Biochemist: The target is a YlxR domain-containing protein from unclassified Armatimonadota, possibly just one domain of it: MSEPVRRCVVCKTRRPQRELLRLRSHPQGKTLVWGHRGVGRSAYACPETCQAAMMEPARLARALKRPISPDEIPLTI

The starting binder is a nanobody, numbered sequentially along its chain: QVQLQESGGGLVQAGGSLRLSCAVSGSIVSIDDMDWYRQAPGKQRELVASLDDDGDIFYADSVKGRFTITRDNAKNTVYLQMNSLKPEDTAVYYCHASKLPPRYRDRVLHYWGQGTQVTVSS

Folding the sequences together gives this model.
């Protein structure tokens, strides 16, 4: 079974989705949730090396195609 | 230290145009992302346009099709071309830049300009 390949929003490296952190946007709400389960547009980043930079509101807005308030961003995993 | 200086704001009639500039100065630093934010009185600061070093762009829905963000690397300057201006575009516009750290435990570096007033009269 092939695994999806995603692009890190920070370093642009393409990797299997399971190797990346996933920050998911709910389709209906303005909520961002960590994890690989659930539906919704997502931003992906390399663990440890890119996590801090992915938390930037403007970077998330580009990836998730909507404005992102700092209040939506989870503090930690 | 990196400094950001906005210019090009002012008073303009509805339907008019303005071009904002944000000059990046200081030490020679590779800046990864450049953004424009705005803040109207009594409102929260909002992202207007964002541009990364690969040319990936975001526009807020309220400005899409009217505003264009561009970057001139030779001049170390980012621009916001604002066409078909509306009274609702009245705000202080801020330039923001970020630099990604070389090591993954460092914090992202942030730089803000002082802001430039844009006033659109009807």
């Amino acid at each position: 079974m092939s695994e999806p390949v995603r692009r890190c929003v920070v370093c642009k490296t393409r990797r299997p989705q399971r190797e990346l952190l996933r920050l998911r946007s709910h389709p209906q709400g303005k909520t961002l949730v960590w994890g690989h389960r659930g539906v919704g547009r997502s931003a992906y980043a390399c663990p440890e090396t890119c996590q801090a930079a992915m938390m930037e509101p403007a970077r998330l807005a580009r990836a998730l195609k909507r404005p992102i308030s700092p209040d939506e961003i989870p503090l930690t995993i | 230290q990196v400094q950001l200086q906005e210019s090009g704001g002012g008073l303009v009639q509805a339907g008019g145009s303005l071009r904002l500039s944000c000059a990046v100065s200081g030490s020679i630093v590779s800046i990864d992302d450049m953004d424009w934010y705005r803040q109207a009185p009594g409102k929260q600061r909002e992202l207007v346009a964002s541009l990364d070093d690969d040319g990936d762009i975001f526009y807020a829905d309220s400005v899409k099709g009217r505003f264009t963000i561009t970057r001139d690397n030779a001049k170390n300057t980012v621009y916001l071309q604002m066409n078909s201006l509306k009274p609702e575009d009245t705000a202080v516009y801020y330039c923001h830049a970020s630099k990604l750290p070389p090591r993954y435990r460092d914090r992202v570096l942030h730089y803000w300009g002082q802001g430039t007033q844009v006033t659109v009269s009807s």

Where do they meet?

Structural biologist: Every structure and effect on binding here is computed, not measured. The site has a basic side, where target R7, K12, R59 and R62 pair with binder D33, D52 and D54. Nearby, binder F58 rests on target A61, R62 and K65 through P67. The binder's CDR3 covers target V10, T49, A53 and the acidic E56.

Biochemist: What does D106P do in CDR3?

Structural biologist: Computed binding is essentially unchanged. The aspartate only grazes target A52, and proline grazes T49 and A52, while binder Y104 loses its packing on T49. The position seems peripheral, and the starting design stays.

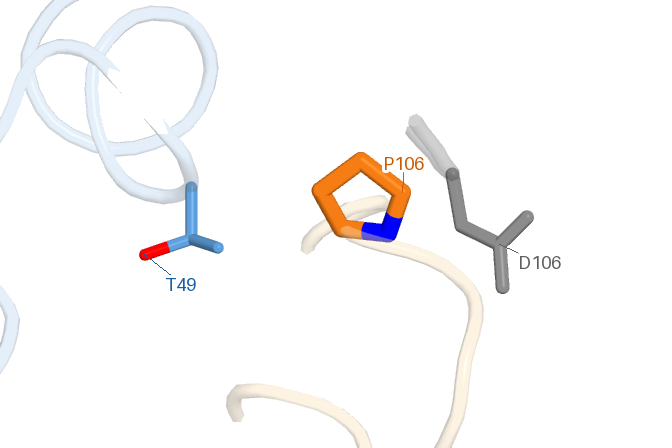
D106P near target T49, with the old side chain gray, the new one orange and target residues blue. These views use one predicted model apiece and draw its polar contacts as dashes; only those that persist from model to model count as bonds in the text.

Biochemist: And F58Q, in CDR2?

Structural biologist: The predicted effect is negative. Phenylalanine lies against target A61, R62, K65, R66 and P67, whereas the glutamine variant cannot be placed reliably. A polar amide is probably a poor cover for proline, alanine and the hydrocarbon stems of basic side chains.

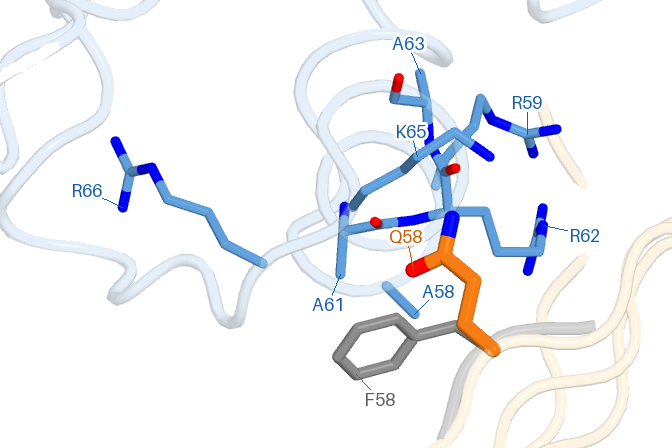
F58Q overlaid on the earlier pose, with target residues including A61, R62, K65 and R66.

Biochemist: What about S50F, also in CDR2?

Structural biologist: It is disfavored by the calculation. Serine packs against target R62 and hydrogen-bonds to it. With phenylalanine, the binding mode becomes uncertain. The ring cannot make that bond and may crowd the arginine.

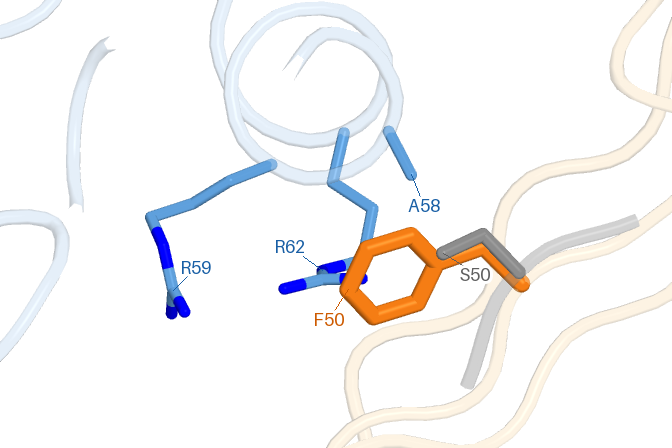
S50F overlaid on the earlier pose, beside target A58, R59 and R62.

Biochemist: How does Y104G fare in CDR3?

Structural biologist: Predicted affinity holds level. Tyrosine leans on target T49 and glycine makes no lasting contact, so that packing appears to contribute little.

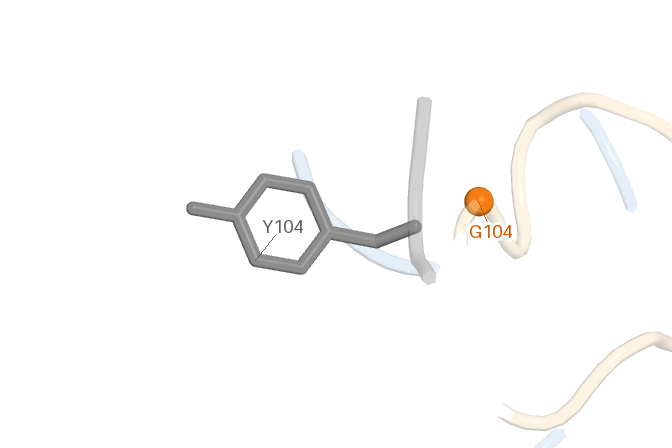
Y104G, with the old binder overlaid on the new pose and no target residue close enough to draw.

Biochemist: And Y104M?

Structural biologist: The predicted effect is neutral. Methionine keeps the contact with target T49 and also reaches V10, a reasonable nonpolar partner, but to no evident benefit. The starting design remains the best design so far.

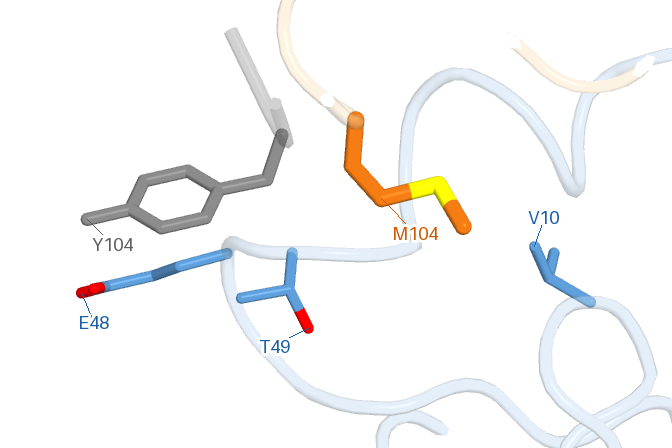
Y104M beside target V10, E48 and T49.

Biochemist: What happens with R107G, further along that loop?

Structural biologist: Computed binding goes up, making this the best design so far. Arginine has no stable partner on the target, while glycine sits lightly against A52 and A53. Binder Y104 trades target T49 for V10 and C50, and binder H110 stops packing on E56. Removing the side chain may let the loop settle against the helix.

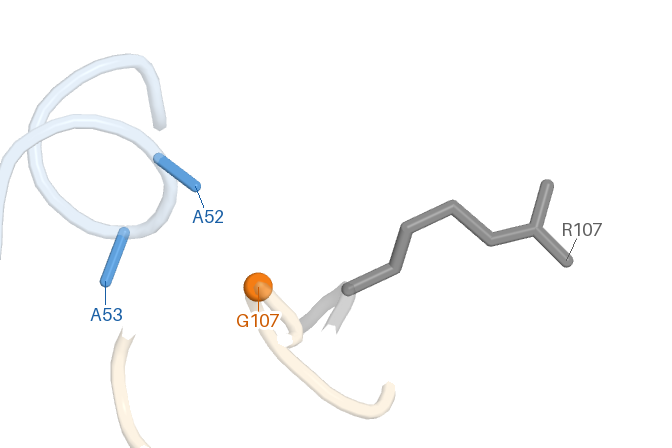
R107G beside target A52 and A53.

Biochemist: With that glycine in place, what does D33S do in CDR1?

Structural biologist: Predicted affinity is much higher, and the serine is carried forward. The aspartate forms salt bridges with target R59 and R62, whereas serine only brushes E56 and R62. Binder D32 takes over R59, although it and binder D35 now lie near the like-charged E56. Binder Y104 leaves C50, and H110 loses its hydrogen bond to E56. Thinning a crowded cluster of acids may help, but the contacts alone don't explain so large a gain.

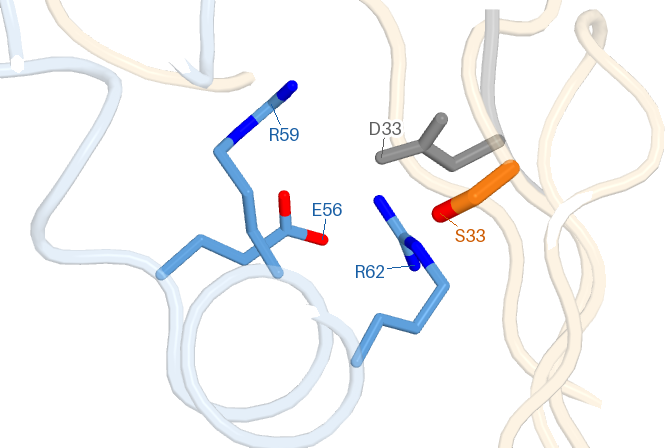
D33S beside target E56, R59 and R62.

Biochemist: What about D52E, in CDR2?

Structural biologist: Computed binding goes down. Glutamate keeps the aspartate's salt bridges to target K12 and R62 and adds R59, and binder S33 and D56 also engage R62. However, binder D32 loses R59 and D54 loses K12. The longer acid seems to compete with its neighbors for partners.

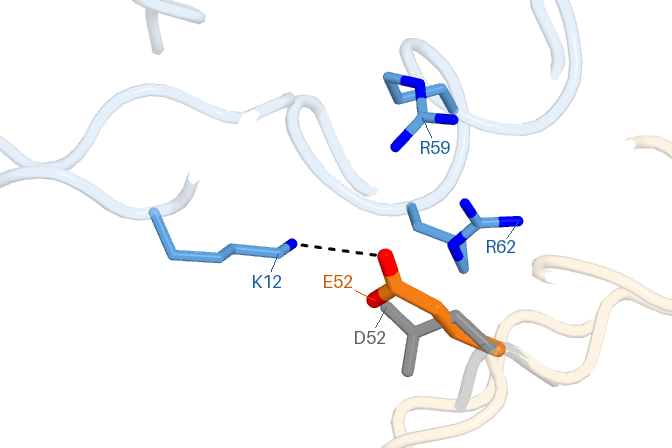
D52E among target K12, R59 and R62.

Biochemist: And I57T, in the same loop?

Structural biologist: The calculation shows no real preference. Isoleucine makes no consistent target contact, and threonine merely skims R62 and K65. Isoleucine stays.

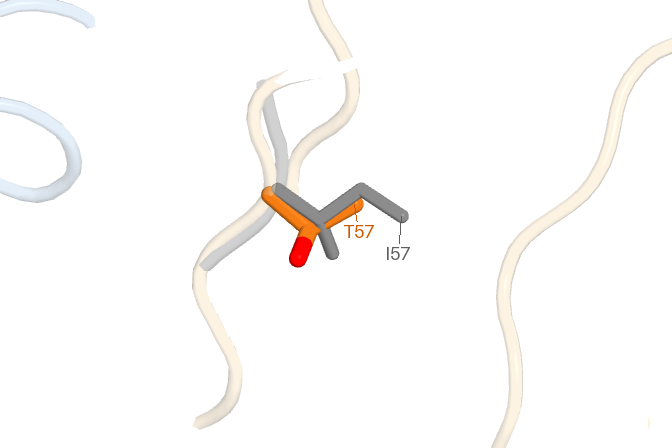
I57T, with no target residue close enough to draw.

Biochemist: How does R105Y fare in CDR3?

Structural biologist: Predicted affinity is about the same. Both residues hydrogen-bond to target T49 backbone to backbone, which needs no particular side chain. Tyrosine adds packing on E48 and T49, and binder Y104 regains C50, but binder L100 loses V10. These shifts may cancel, and arginine stays.

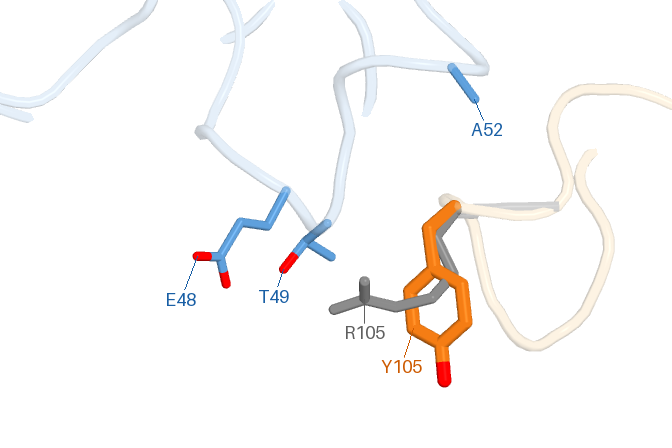
R105Y beside target E48, T49 and A52.

Biochemist: What does G107N do?

Structural biologist: Predicted affinity is lower. Glycine grazes target A52 and A53, but asparagine only A52. As with arginine, a side chain here may hold the loop off the helix or restrict its backbone.

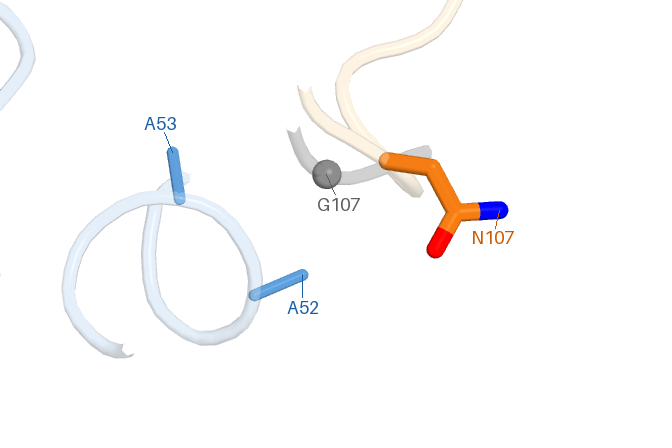
G107N beside target A52 and A53.

Biochemist: And S98T, near the start of CDR3?

Structural biologist: It is favored by the calculation and joins D33S+R107G in the best design so far. Serine hydrogen-bonds to target E56, while threonine packs against it. Binder Y104 returns to C50, and binder D32 is no longer close to E56. The added methyl may improve the fit and ease that repulsion.

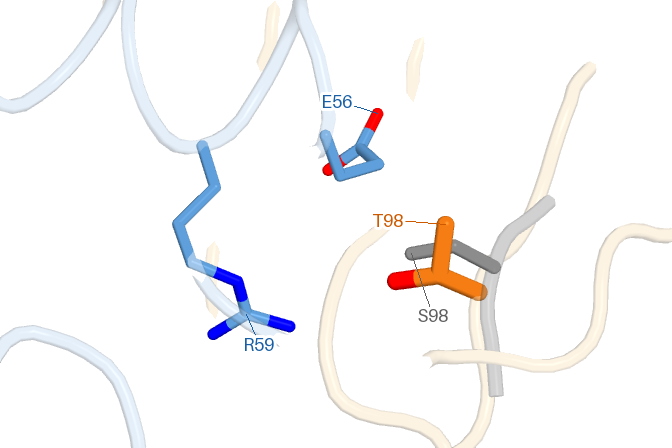
S98T beside target E56 and R59.

Biochemist: What does I57T do on this background?

Structural biologist: Computed binding again hardly moves. Threonine brushes target R62 and K65, where isoleucine has no regular contact, and binder D56 gains a salt bridge to K65. That bridge apparently adds little, and the mutation is not kept.

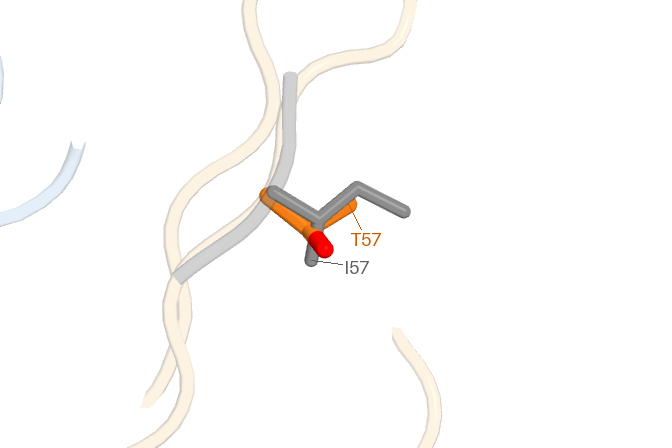
I57T in the design carrying T98, with no target residue close enough to draw.

Biochemist: What about D52R?

Structural biologist: The predicted effect is strongly negative. Aspartate packs on target R62 and pairs with its charge, while the arginine variant has no dependable placement. A positive charge among target K12, R59 and R62 is probably repelled. Taken with the glutamate result, this suggests that both charge and length matter.

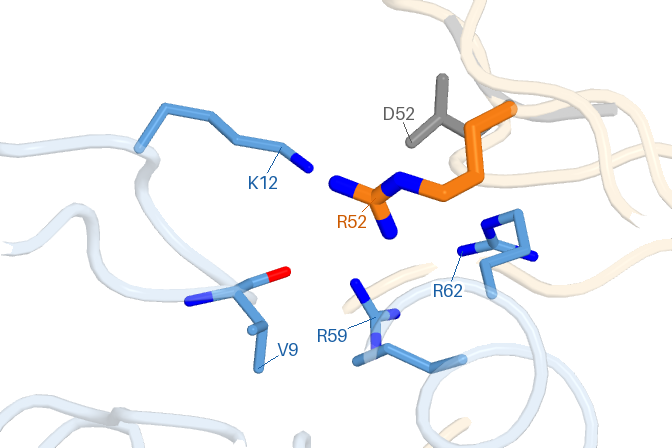
D52R overlaid on the earlier pose, with target V9, K12, R59 and R62.

Biochemist: And D35Q, in CDR1?

Structural biologist: It makes little difference to computed binding. Aspartate forms a salt bridge with target R62 but sits near E56. Glutamine hydrogen-bonds to R62 and packs on A58, plausibly giving up attraction and repulsion in similar measure. Aspartate stays.

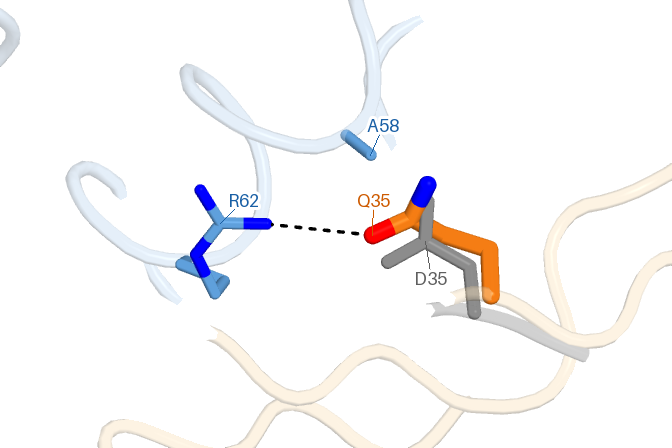
D35Q beside target A58 and R62.

Biochemist: What about its neighbor, M34V?

Structural biologist: The predicted effect is negligible. Neither side chain holds a contact with the target, and this position usually faces a nanobody's core.

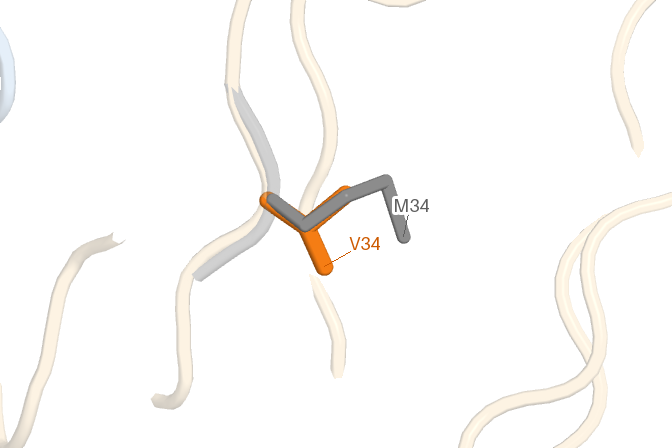
M34V, with no target residue close enough to draw.

Biochemist: How does G107Y fare?

Structural biologist: Computed binding goes down sharply. Tyrosine grazes target A52 but loses glycine's touch on A53. Binder Y104 comes off V10, C11 and C50, and binder R105 moves onto V10 and C50. The bulky ring seems to rearrange the loop, consistent with glycine outdoing arginine and asparagine too.

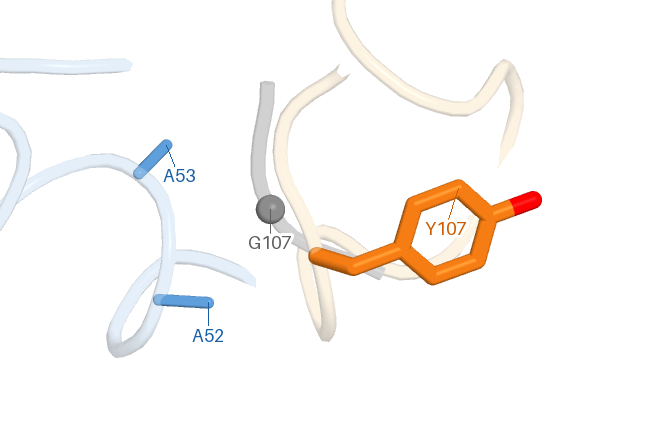
G107Y beside target A52 and A53.

Biochemist: And Y104F?

Structural biologist: Predicted affinity stays where it is. Both rings pack on target V10, C11 and C50, so the hydroxyl looks dispensable. Tyrosine is retained.

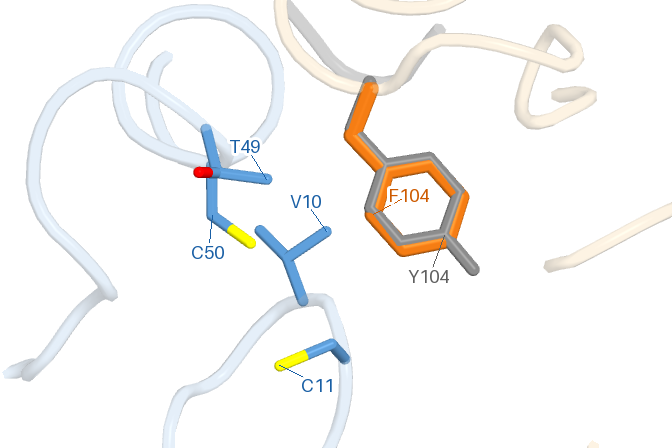
Y104F beside target V10, C11, T49 and C50.

Biochemist: What does F58L do?

Structural biologist: The calculation rates it about equal. Leucine covers the same target residues as phenylalanine: A61, R62, K65, R66 and P67. Since glutamine is disfavored, nonpolar character seems to matter more than aromaticity. Phenylalanine stays.

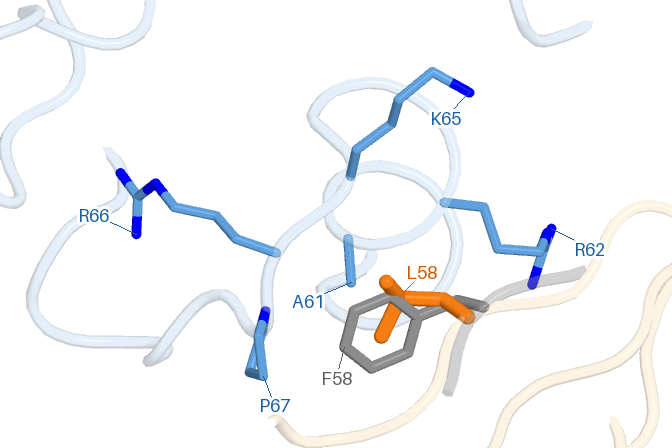
F58L against target A61, R62, K65, R66 and P67.

Biochemist: Which design comes out best overall?

Structural biologist: The one carrying D33S+S98T+R107G, with a confidently modelled interface and much higher predicted affinity than the start: QVQLQESGGGLVQAGGSLRLSCAVSGSIVSIDSMDWYRQAPGKQRELVASLDDDGDIFYADSVKGRFTITRDNAKNTVYLQMNSLKPEDTAVYYCHATKLPPRYRDGVLHYWGQGTQVTVSS

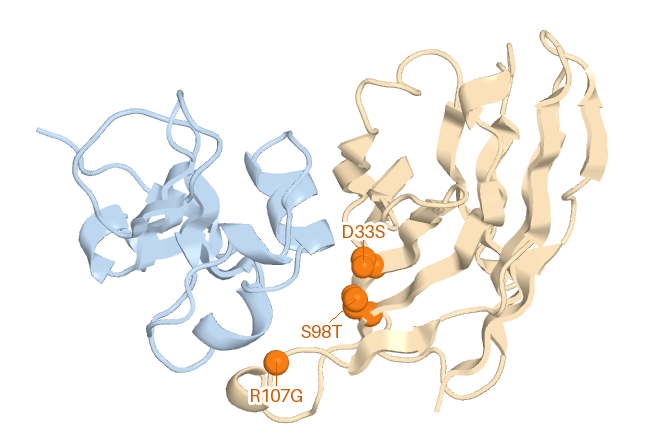
The whole final complex, with the target pale blue, the binder pale orange and side chains that differ from the start as orange spheres.

Biochemist: So what does this target want from a binder?

Structural biologist: The predictions favor well-placed acids facing its basic side. Binder D52 pairs with target R62, supported by a small polar S50 and by aspartate or glutamine at 35. Binder D32 meets R59, and D54 meets R7 and K12, though neither is mutated here. More acid is not always better, since serine is strongly preferred over aspartate at 33.

Binder position 58 wants a hydrophobe such as phenylalanine or leucine over the patch from target A61 to P67. In CDR3, the predictions favor threonine at 98 against target E56 and glycine at 107 beside A52 and A53. Binder 104 covers V10, C11 and C50 with either ring, while 57, 105 and 106 tolerate the changes tried.

The things to avoid on the binder are bulk at 50, a longer or positive residue at 52, a polar amide at 58 and, judging by the three tested, a side chain at 107.